# Reading a nanobody interface on a DUF4440 protein

A glutamate projects from a helix of the target, a DUF4440 domain-containing protein from the Telluria group, and the binder, a nanobody, wraps its CDR2 loop around it.

Target sequence: MDVQANVNVVKQCYDAFQKGDIASLKSYFDEDISWELPAVPGVDFTGRRHGSARVMEFFEKMGAAQEVNVFEPMEFIAQGSRVVVLGHYAFTVRATGKQFASDWAHIFTVRDGKVTALREFFDTHVAEAAYR

Starting nanobody: EVQLVESGGGVVQPGGSLRLSCAASGFDFGAYFMYWYRQAAGIERELIASIGFFGHASYVDSVKGRFTISRDNSENTMYLQMNSLRAEDTGLYYCAARLWFGSKNYDKNLYWGQGTLVTVSS

The predicted pose of the binder on its target:
């Protein structure tokens, strides 16, 4: 697979995400996608999910729980089927009114024009504190 | 132009039922969280139920078990089935909408309908 084509799939995912275009976003995901965030106590959409339907539930739960203030993919690093994106986000937790911000990393696996896996890393301490 | 139009309000006796509808146009309905709010005379509007684009519903305690929110994305319509109505449920019922992901300026605000009146009295 062309490394640039894999990066373009990931960029299209971010574009759909930022536009709120949930149908396009789902179209980029493999049916059996693996989706993994660090588990944050008290935040029920974190942790591991499997399958595109479960990932759509993640987006719904995240959108219900958090208002986005900043979401900036910044640096793209790719090799083979892997695309690593470094970025920054800030959210307000709707239930508490508290804000948190973190640098983050997304590790995508892209095969045959579809995202087959995502692993995210972020500062779980600041996120957990905002949910209390 | 974004429009939300509520219907189905009316007068009903305690213990009765009503079904409210909210017809939506002017936006991609399937990408929006939808809400029911109510407002009694002299009181601030209160959120009573919400439903996400994938169908997960949430309710305030005062209506849990009595009200059911639902949506039909193919008809661009949200519903509120209200059962076991009480006098305290009397008020103007508003539908509201918000894009599921909070991008900058235009998803910070709820879009509002004009409201439909529900009166619960004997």

All structures and binding effects here are computed rather than measured, and may be mistaken. Residues are numbered sequentially along each chain, not by an antibody scheme. Every mutation is in the binder, and each design is compared with the reference, the best design so far, beginning with the starting nanobody.

## CDR3 and CDR1 around target Gly20

Problem: Does G102A in CDR3 leave predicted binding intact?

Solution: No, it impairs predicted binding. Binder Gly102 only grazes target Val68, and the alanine variant cannot be placed reliably on the target. So faint a contact does not explain the loss, although the loop may need glycine's flexibility.

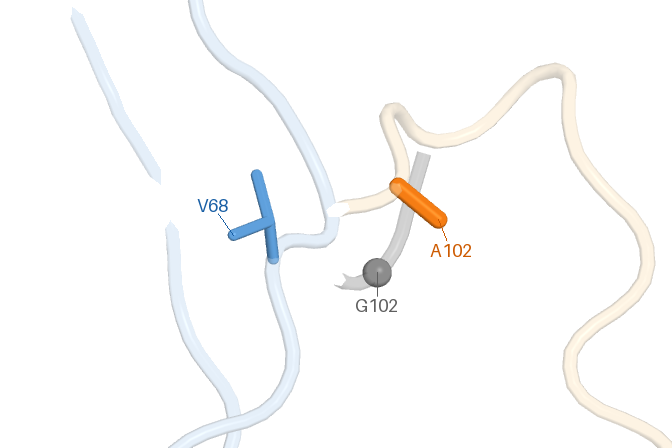
G102A is shown near target Val68, with the old side chain in gray, the new one in orange and target residues in blue. Each close-up shows one of several predicted models, with close polar atoms joined by dashes; the text follows the consensus of the predictions, so the two can differ.

Problem: Do A31N in CDR1 and S58D in CDR2 bring about stronger predicted binding than that of the reference?

Solution: Yes, much stronger binding is predicted, and both mutations enter the reference. Binder Ala31 merely brushes target Gly20, whereas Asn31 hydrogen-bonds to the backbone of target Gly20 and Ile22. Binder position 58 has no lasting contact before or after. The binder also shifts: its Trp100 meets target Gly63, its Phe101 meets target Phe91, and its Ser103 forms a backbone-to-backbone hydrogen bond with target Gln18. An amide suits exposed backbone, but neither mutation is tested alone.

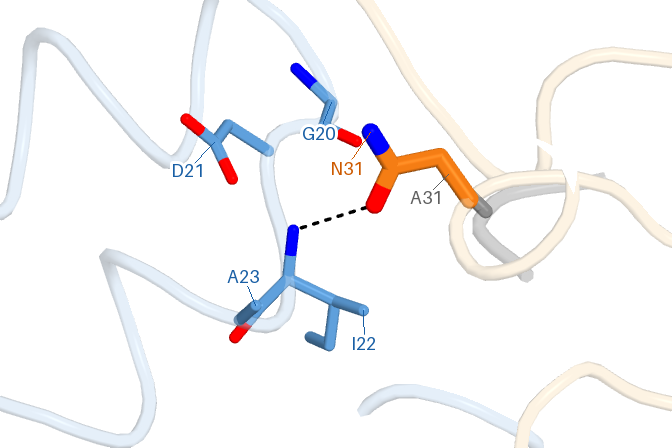
A31N is shown with target Gly20, Asp21, Ile22 and Ala23.

Problem: Does the G102F variant outperform the reference at modelled binding?

Solution: No, it is predicted to underperform. Binder Gly102 lightly touches target Phe17, Gln18, Gly20 and Val68, while the much larger phenylalanine only skims Gln18 and Val68. Since alanine also fares worse, this part of CDR3 probably works best without a side chain.

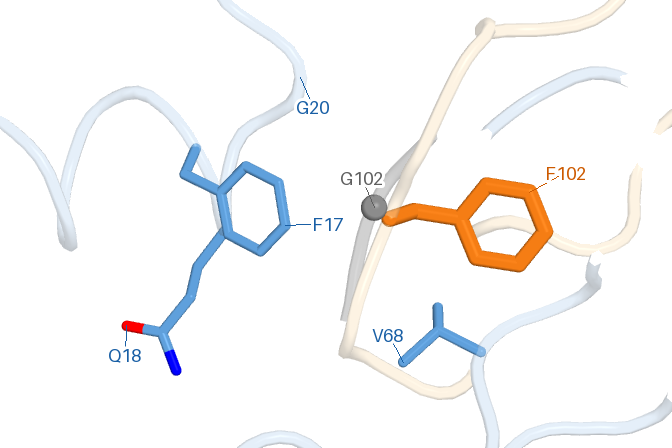
G102F is shown with target Phe17, Gln18, Gly20 and Val68.

Problem: Is predicted binding diminished in the variant carrying N31T and F33K in CDR1?

Solution: Yes, predicted binding is greatly diminished, and no dependable bound arrangement emerges. In the reference, binder Asn31 bonds to the target backbone and binder Phe33 rests on target Glu60, Gly63 and Ala64. Threonine may be too short for those bonds, and lysine offers no flat face to the helix. Either could be responsible.

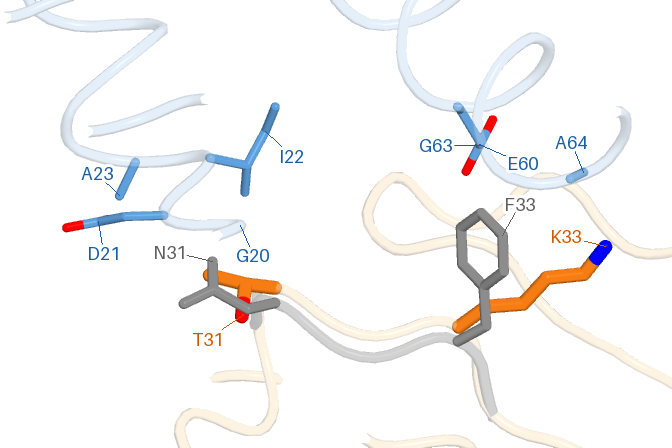
N31T and F33K are laid onto the reference pose, with target Gly20, Ile22, Glu60, Gly63 and Ala64.

Problem: Does N31W reduce the binder's predicted affinity for the target?

Solution: Yes, predicted affinity falls sharply, and the variant's placement is uncertain. The binder gives up the amide that bonds to target Gly20 and Ile22, and a bulky indole probably cannot fit so close to that backbone.

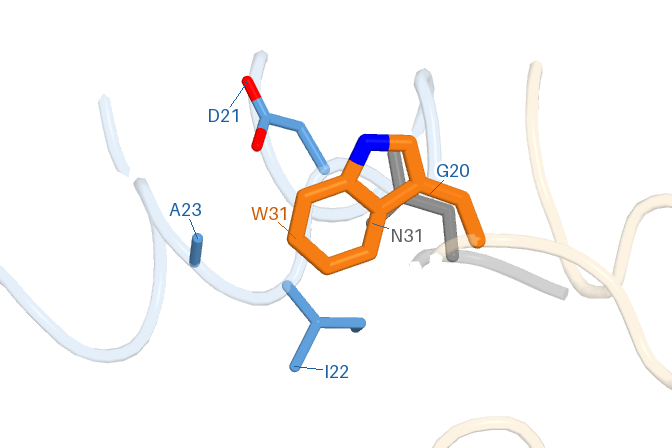
N31W is shown with target Gly20, Asp21, Ile22 and Ala23.

## The helix bearing target Glu60

Problem: Is the effect of F54L in CDR2 on predicted binding best classified as an increase, a decrease or no change?

Solution: Predicted binding increases, and F54L joins the reference. Binder Leu54 loses the ring's contact with target Ala53 but still lies against target Met56, Glu57 and Glu60, keeping its backbone bond to Glu60. Binder His56 trades its backbone bond to that glutamate for a side-chain bond and packing, while binder Trp100 leaves target Gly63. The smaller leucine may let CDR2 settle more comfortably on the helix.

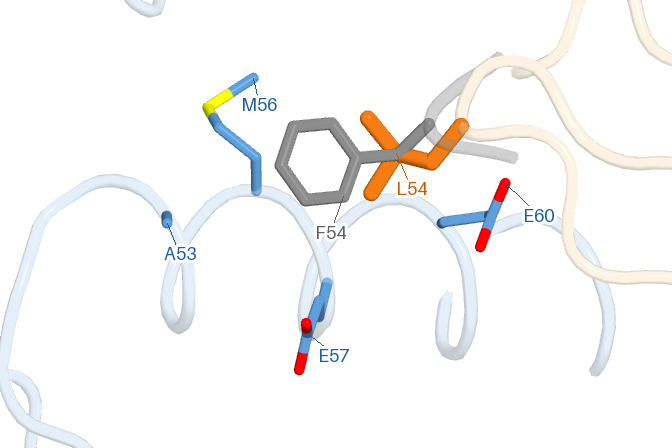
F54L is shown with target Ala53, Met56, Glu57 and Glu60.

Problem: Does F33A in CDR1 leave modelled binding intact?

Solution: No, it severely impairs modelled binding, and no trustworthy complex is found. Binder Phe33 covers target Glu60, Gly63 and Ala64. Glycine and alanine leave a shallow patch on a helix, which a ring can cover and a methyl group probably cannot.

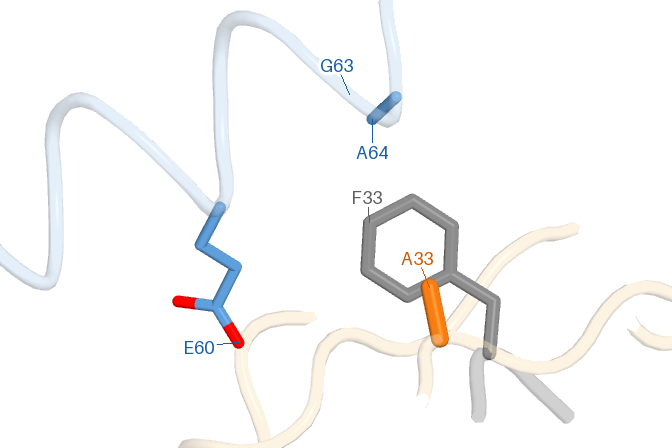
F33A is shown with target Glu60, Gly63 and Ala64.

## CDR3 and its neighbouring loops

Problem: Do L99P and K108D in CDR3 bring about stronger computed binding than that of the reference?

Solution: No, computed binding weakens greatly. Binder Leu99 grazes target Lys19 and Gly20, while proline holds no contact. Binder Asp108 lies against target Glu67 as the lysine does, but now pairs like charges. It gains a salt bridge to target Arg94, and binder Arg98 gains a bond to the backbone of target Gly63. Repulsion, proline's constraint on the loop, or both may outweigh these gains.

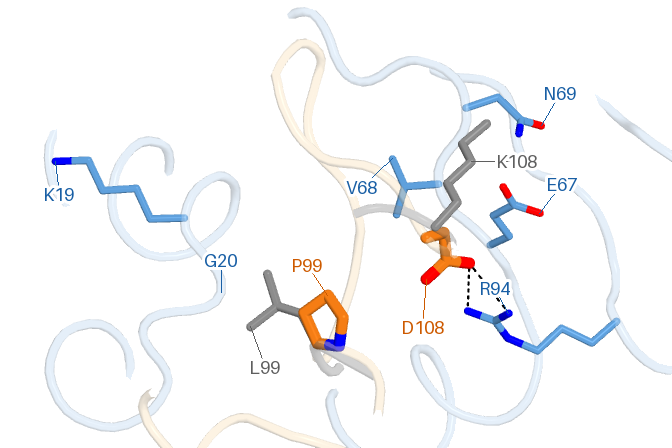
L99P and K108D are shown with target Lys19, Gly20, Glu67 and Arg94.

Problem: Does the variant with W100I and S103K in CDR3 outperform the reference at predicted binding?

Solution: No, it is expected to underperform by a wide margin. Binder Trp100 nestles among target Phe17, Gly20, Ile22 and Phe59 and bonds to the Gly20 backbone, whereas isoleucine only brushes target Met74. Binder Lys103 loses serine's contacts with target Gln18 and Val68. The binder shifts, parting its His56 from target Glu60 and its Phe101 from target Val68. Loss of the indole is a plausible cause, though the mutations are not separated.

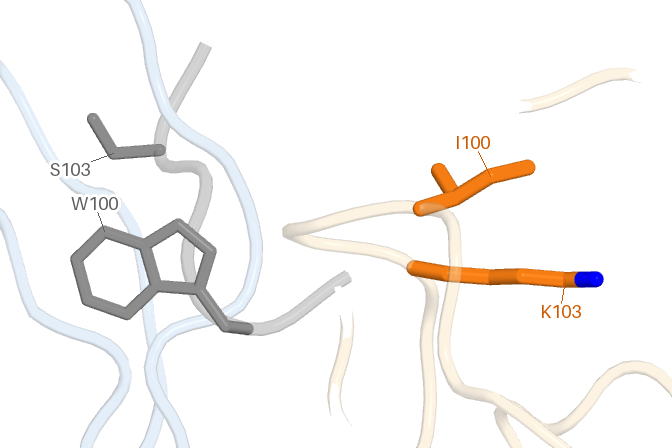
W100I and S103K are shown with the old binder laid onto the new pose and no target residue near enough to draw.

Problem: Is modelled binding diminished in the variant with L54W in CDR2 and W100K in CDR3?

Solution: Yes, modelled binding is heavily diminished, with no reliable placement on the target. Tryptophan may crowd the helix where binder Leu54 fits, and lysine would bring a charge into the largely nonpolar site of binder Trp100. Their shares of the loss are unknown.

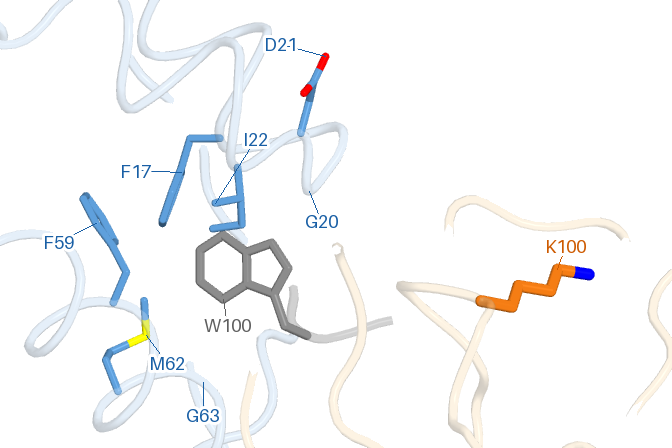
W100K is laid onto the reference pose, with target Phe17, Gly20, Ile22 and Phe59.

Problem: Do S103G and Y106G in CDR3 reduce the binder's predicted affinity?

Solution: No, predicted affinity increases, and both mutations pass into the reference. Binder Gly103 gives up serine's packing with target Val68 but keeps the backbone bond to target Gln18. Binder Tyr106 has no stable contact, while Gly106 lightly meets target Gln18 and Lys19. Target Gln18 also gains packing from binder Phe101 and a bond from the backbone of binder Lys104. Together, the glycines may let the loop fold closer around it.

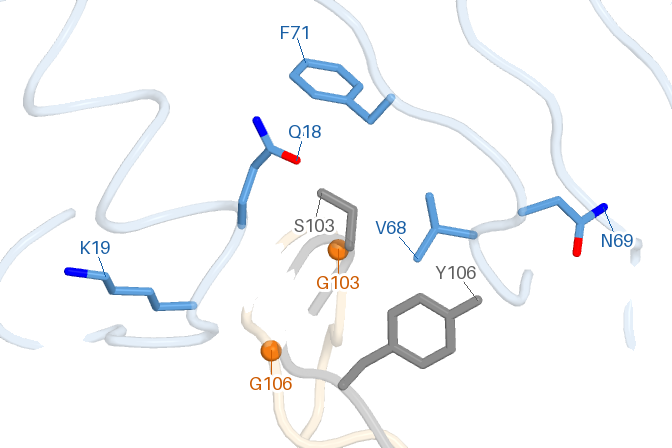
S103G and Y106G are shown with target Gln18, Lys19 and Val68.

Problem: With F33Y in CDR1 and R98N in CDR3, is computed binding increased, decreased or unchanged?

Solution: Computed binding is greatly decreased. Binder Tyr33 bonds to the backbone of target Glu60 and Ala64 and packs against Gly63 and Ala64, but no longer against Glu60. Binder Asn98 removes a positive charge near target Arg94 and makes no lasting contact. These changes sound helpful, yet the binder moves, losing its Leu99 contact with target Gly20 and its Lys104 bond to target Gln18. Either mutation could drive that movement.

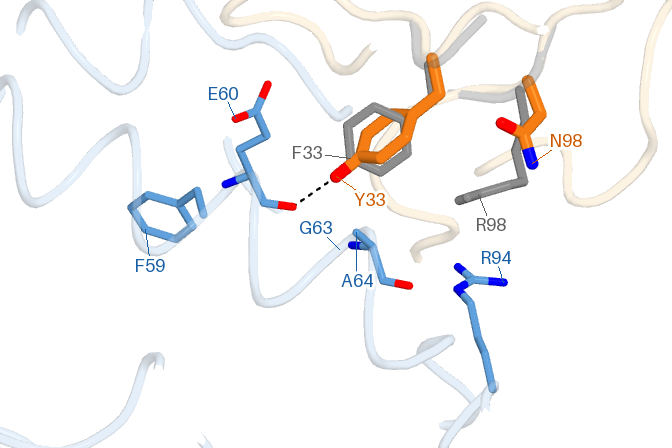
F33Y and R98N are shown with target Glu60, Gly63, Ala64 and Arg94.

## Backbone contacts at target Gln18 and Glu60

Problem: Does G106Q in CDR3 leave predicted binding intact?

Solution: No, it impairs predicted binding. Binder Gln106 packs against target Lys19, which glycine only grazes, but target Gln18 loses its packing with binder Phe101 and its bond from binder Lys104. Both are also absent in the earlier reference with Tyr106, suggesting that a large side chain here hinders the loop's approach.

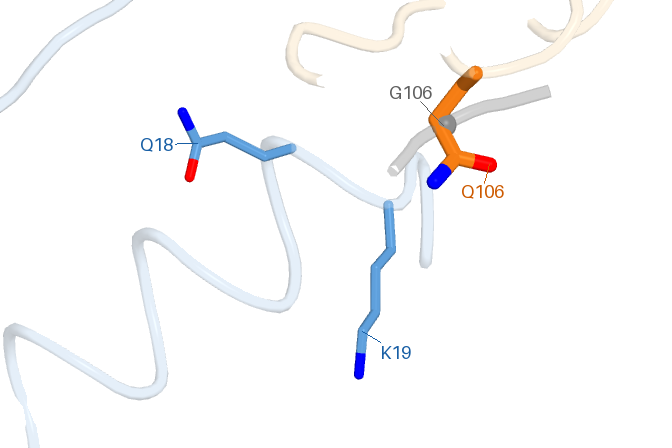
G106Q is shown with target Gln18 and Lys19.

Problem: Does G55E in CDR2 bring about stronger modelled binding than that of the reference?

Solution: No, modelled binding roughly matches the reference, which keeps glycine. The backbone of binder Gly55 bonds to target Glu60, whereas Glu55 hardly reaches it. The contacts do not explain why losing this bond costs so little.

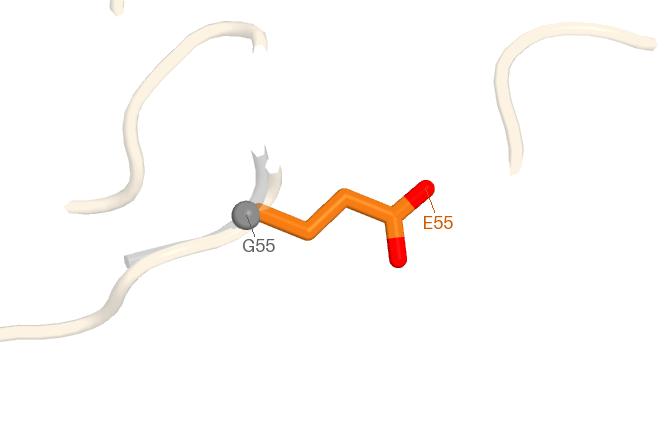
G55E is shown with no target residue close enough to draw.

Problem: Does the variant with L99A and K104I in CDR3 outperform the reference at computed binding?

Solution: No, it is predicted to fall far short. Binder Ala99 loses leucine's contact with target Gly20. Binder Ile104 only skims target Gln18 and Phe71, without lysine's packing and backbone bond at Gln18, and binder Phe101 also leaves that glutamine. A new bond from binder Lys108 to the backbone of target Val68 apparently cannot compensate, and neither mutation can be singled out.

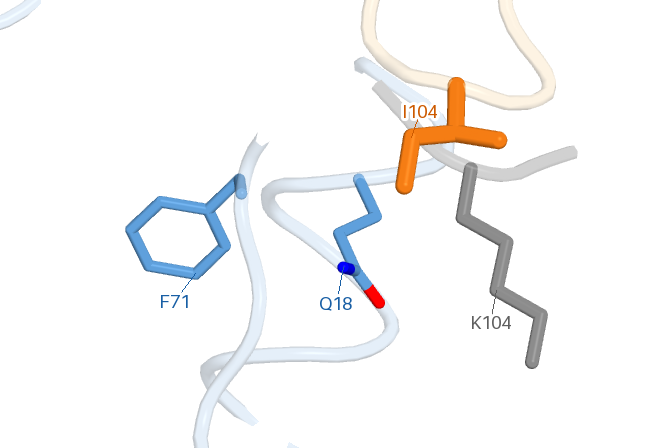
K104I is shown with target Gln18 and Phe71.

Problem: Is predicted binding diminished in the variant with L54Y and G55L in CDR2?

Solution: Yes, predicted binding is much diminished. Both positions keep their backbone bonds to target Glu60. Binder Tyr54 packs against target Met56 and Glu57 but no longer Glu60, and binder Leu55 meets Glu57. Binder His56 gains a backbone bond to target Glu60, and binder Trp100 reaches target Met62 and Gly63. However, binder Phe101 leaves target Met62 and Phe91, and binder Gly103 loses its bond to target Gln18. The combined bulk in CDR2 may unseat part of CDR3.

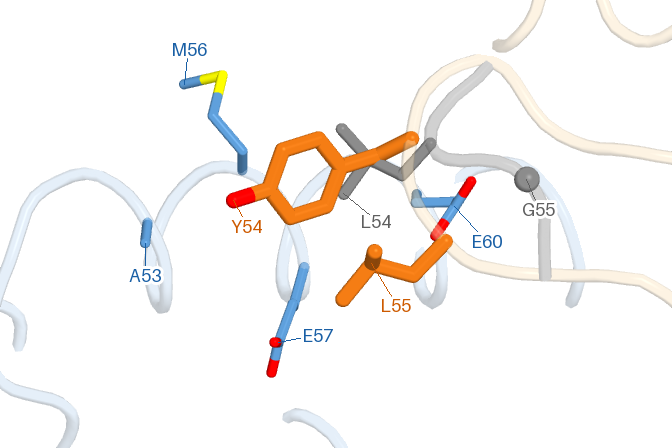
L54Y and G55L are shown with target Ala53, Met56, Glu57 and Glu60.

## The whole interface

The best design carries A31N, F54L, S58D, S103G and Y106G. It is predicted to bind far better than the starting nanobody, and its interface is modelled with confidence.

Final sequence: EVQLVESGGGVVQPGGSLRLSCAASGFDFGNYFMYWYRQAAGIERELIASIGFLGHADYVDSVKGRFTISRDNSENTMYLQMNSLRAEDTGLYYCAARLWFGGKNGDKNLYWGQGTLVTVSS

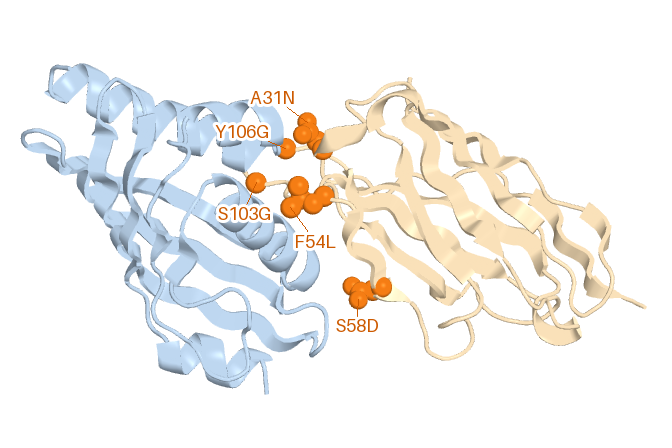
The final complex shows the target in pale blue and the binder in pale orange, with side chains that differ from the start as orange spheres.

Around target Phe17 and Gly20, the predictions favor large aromatic side chains beside a small polar one. Binder Trp100 lies among target Phe17, Ile22, Leu25 and Phe59 and bonds to the Gly20 backbone, while binder Phe101 spans target Phe17, Gln18, Met62, Val68 and Phe91. Binder Asn31 offers an amide to the neighbouring target backbone.

Along the helix, they favor phenylalanine at binder position 33 and leucine over phenylalanine at 54. Target Glu60 is held by the backbone of binder residues 53 to 55 and the side chain of binder His56, although position 55 tolerates glutamate. Near target Gln18, they favor glycine at binder positions 102 and 106, with backbone bonds from binder Gly103 and Lys104.

The predictions disfavor great bulk at binder position 31 and removal of the ring at 33. Paired mutations that replace binder Leu99 or Trp100, or enlarge binder positions 54 and 55, also fare poorly. A new hydrogen bond or salt bridge is best judged alongside what the rest of the interface gives up.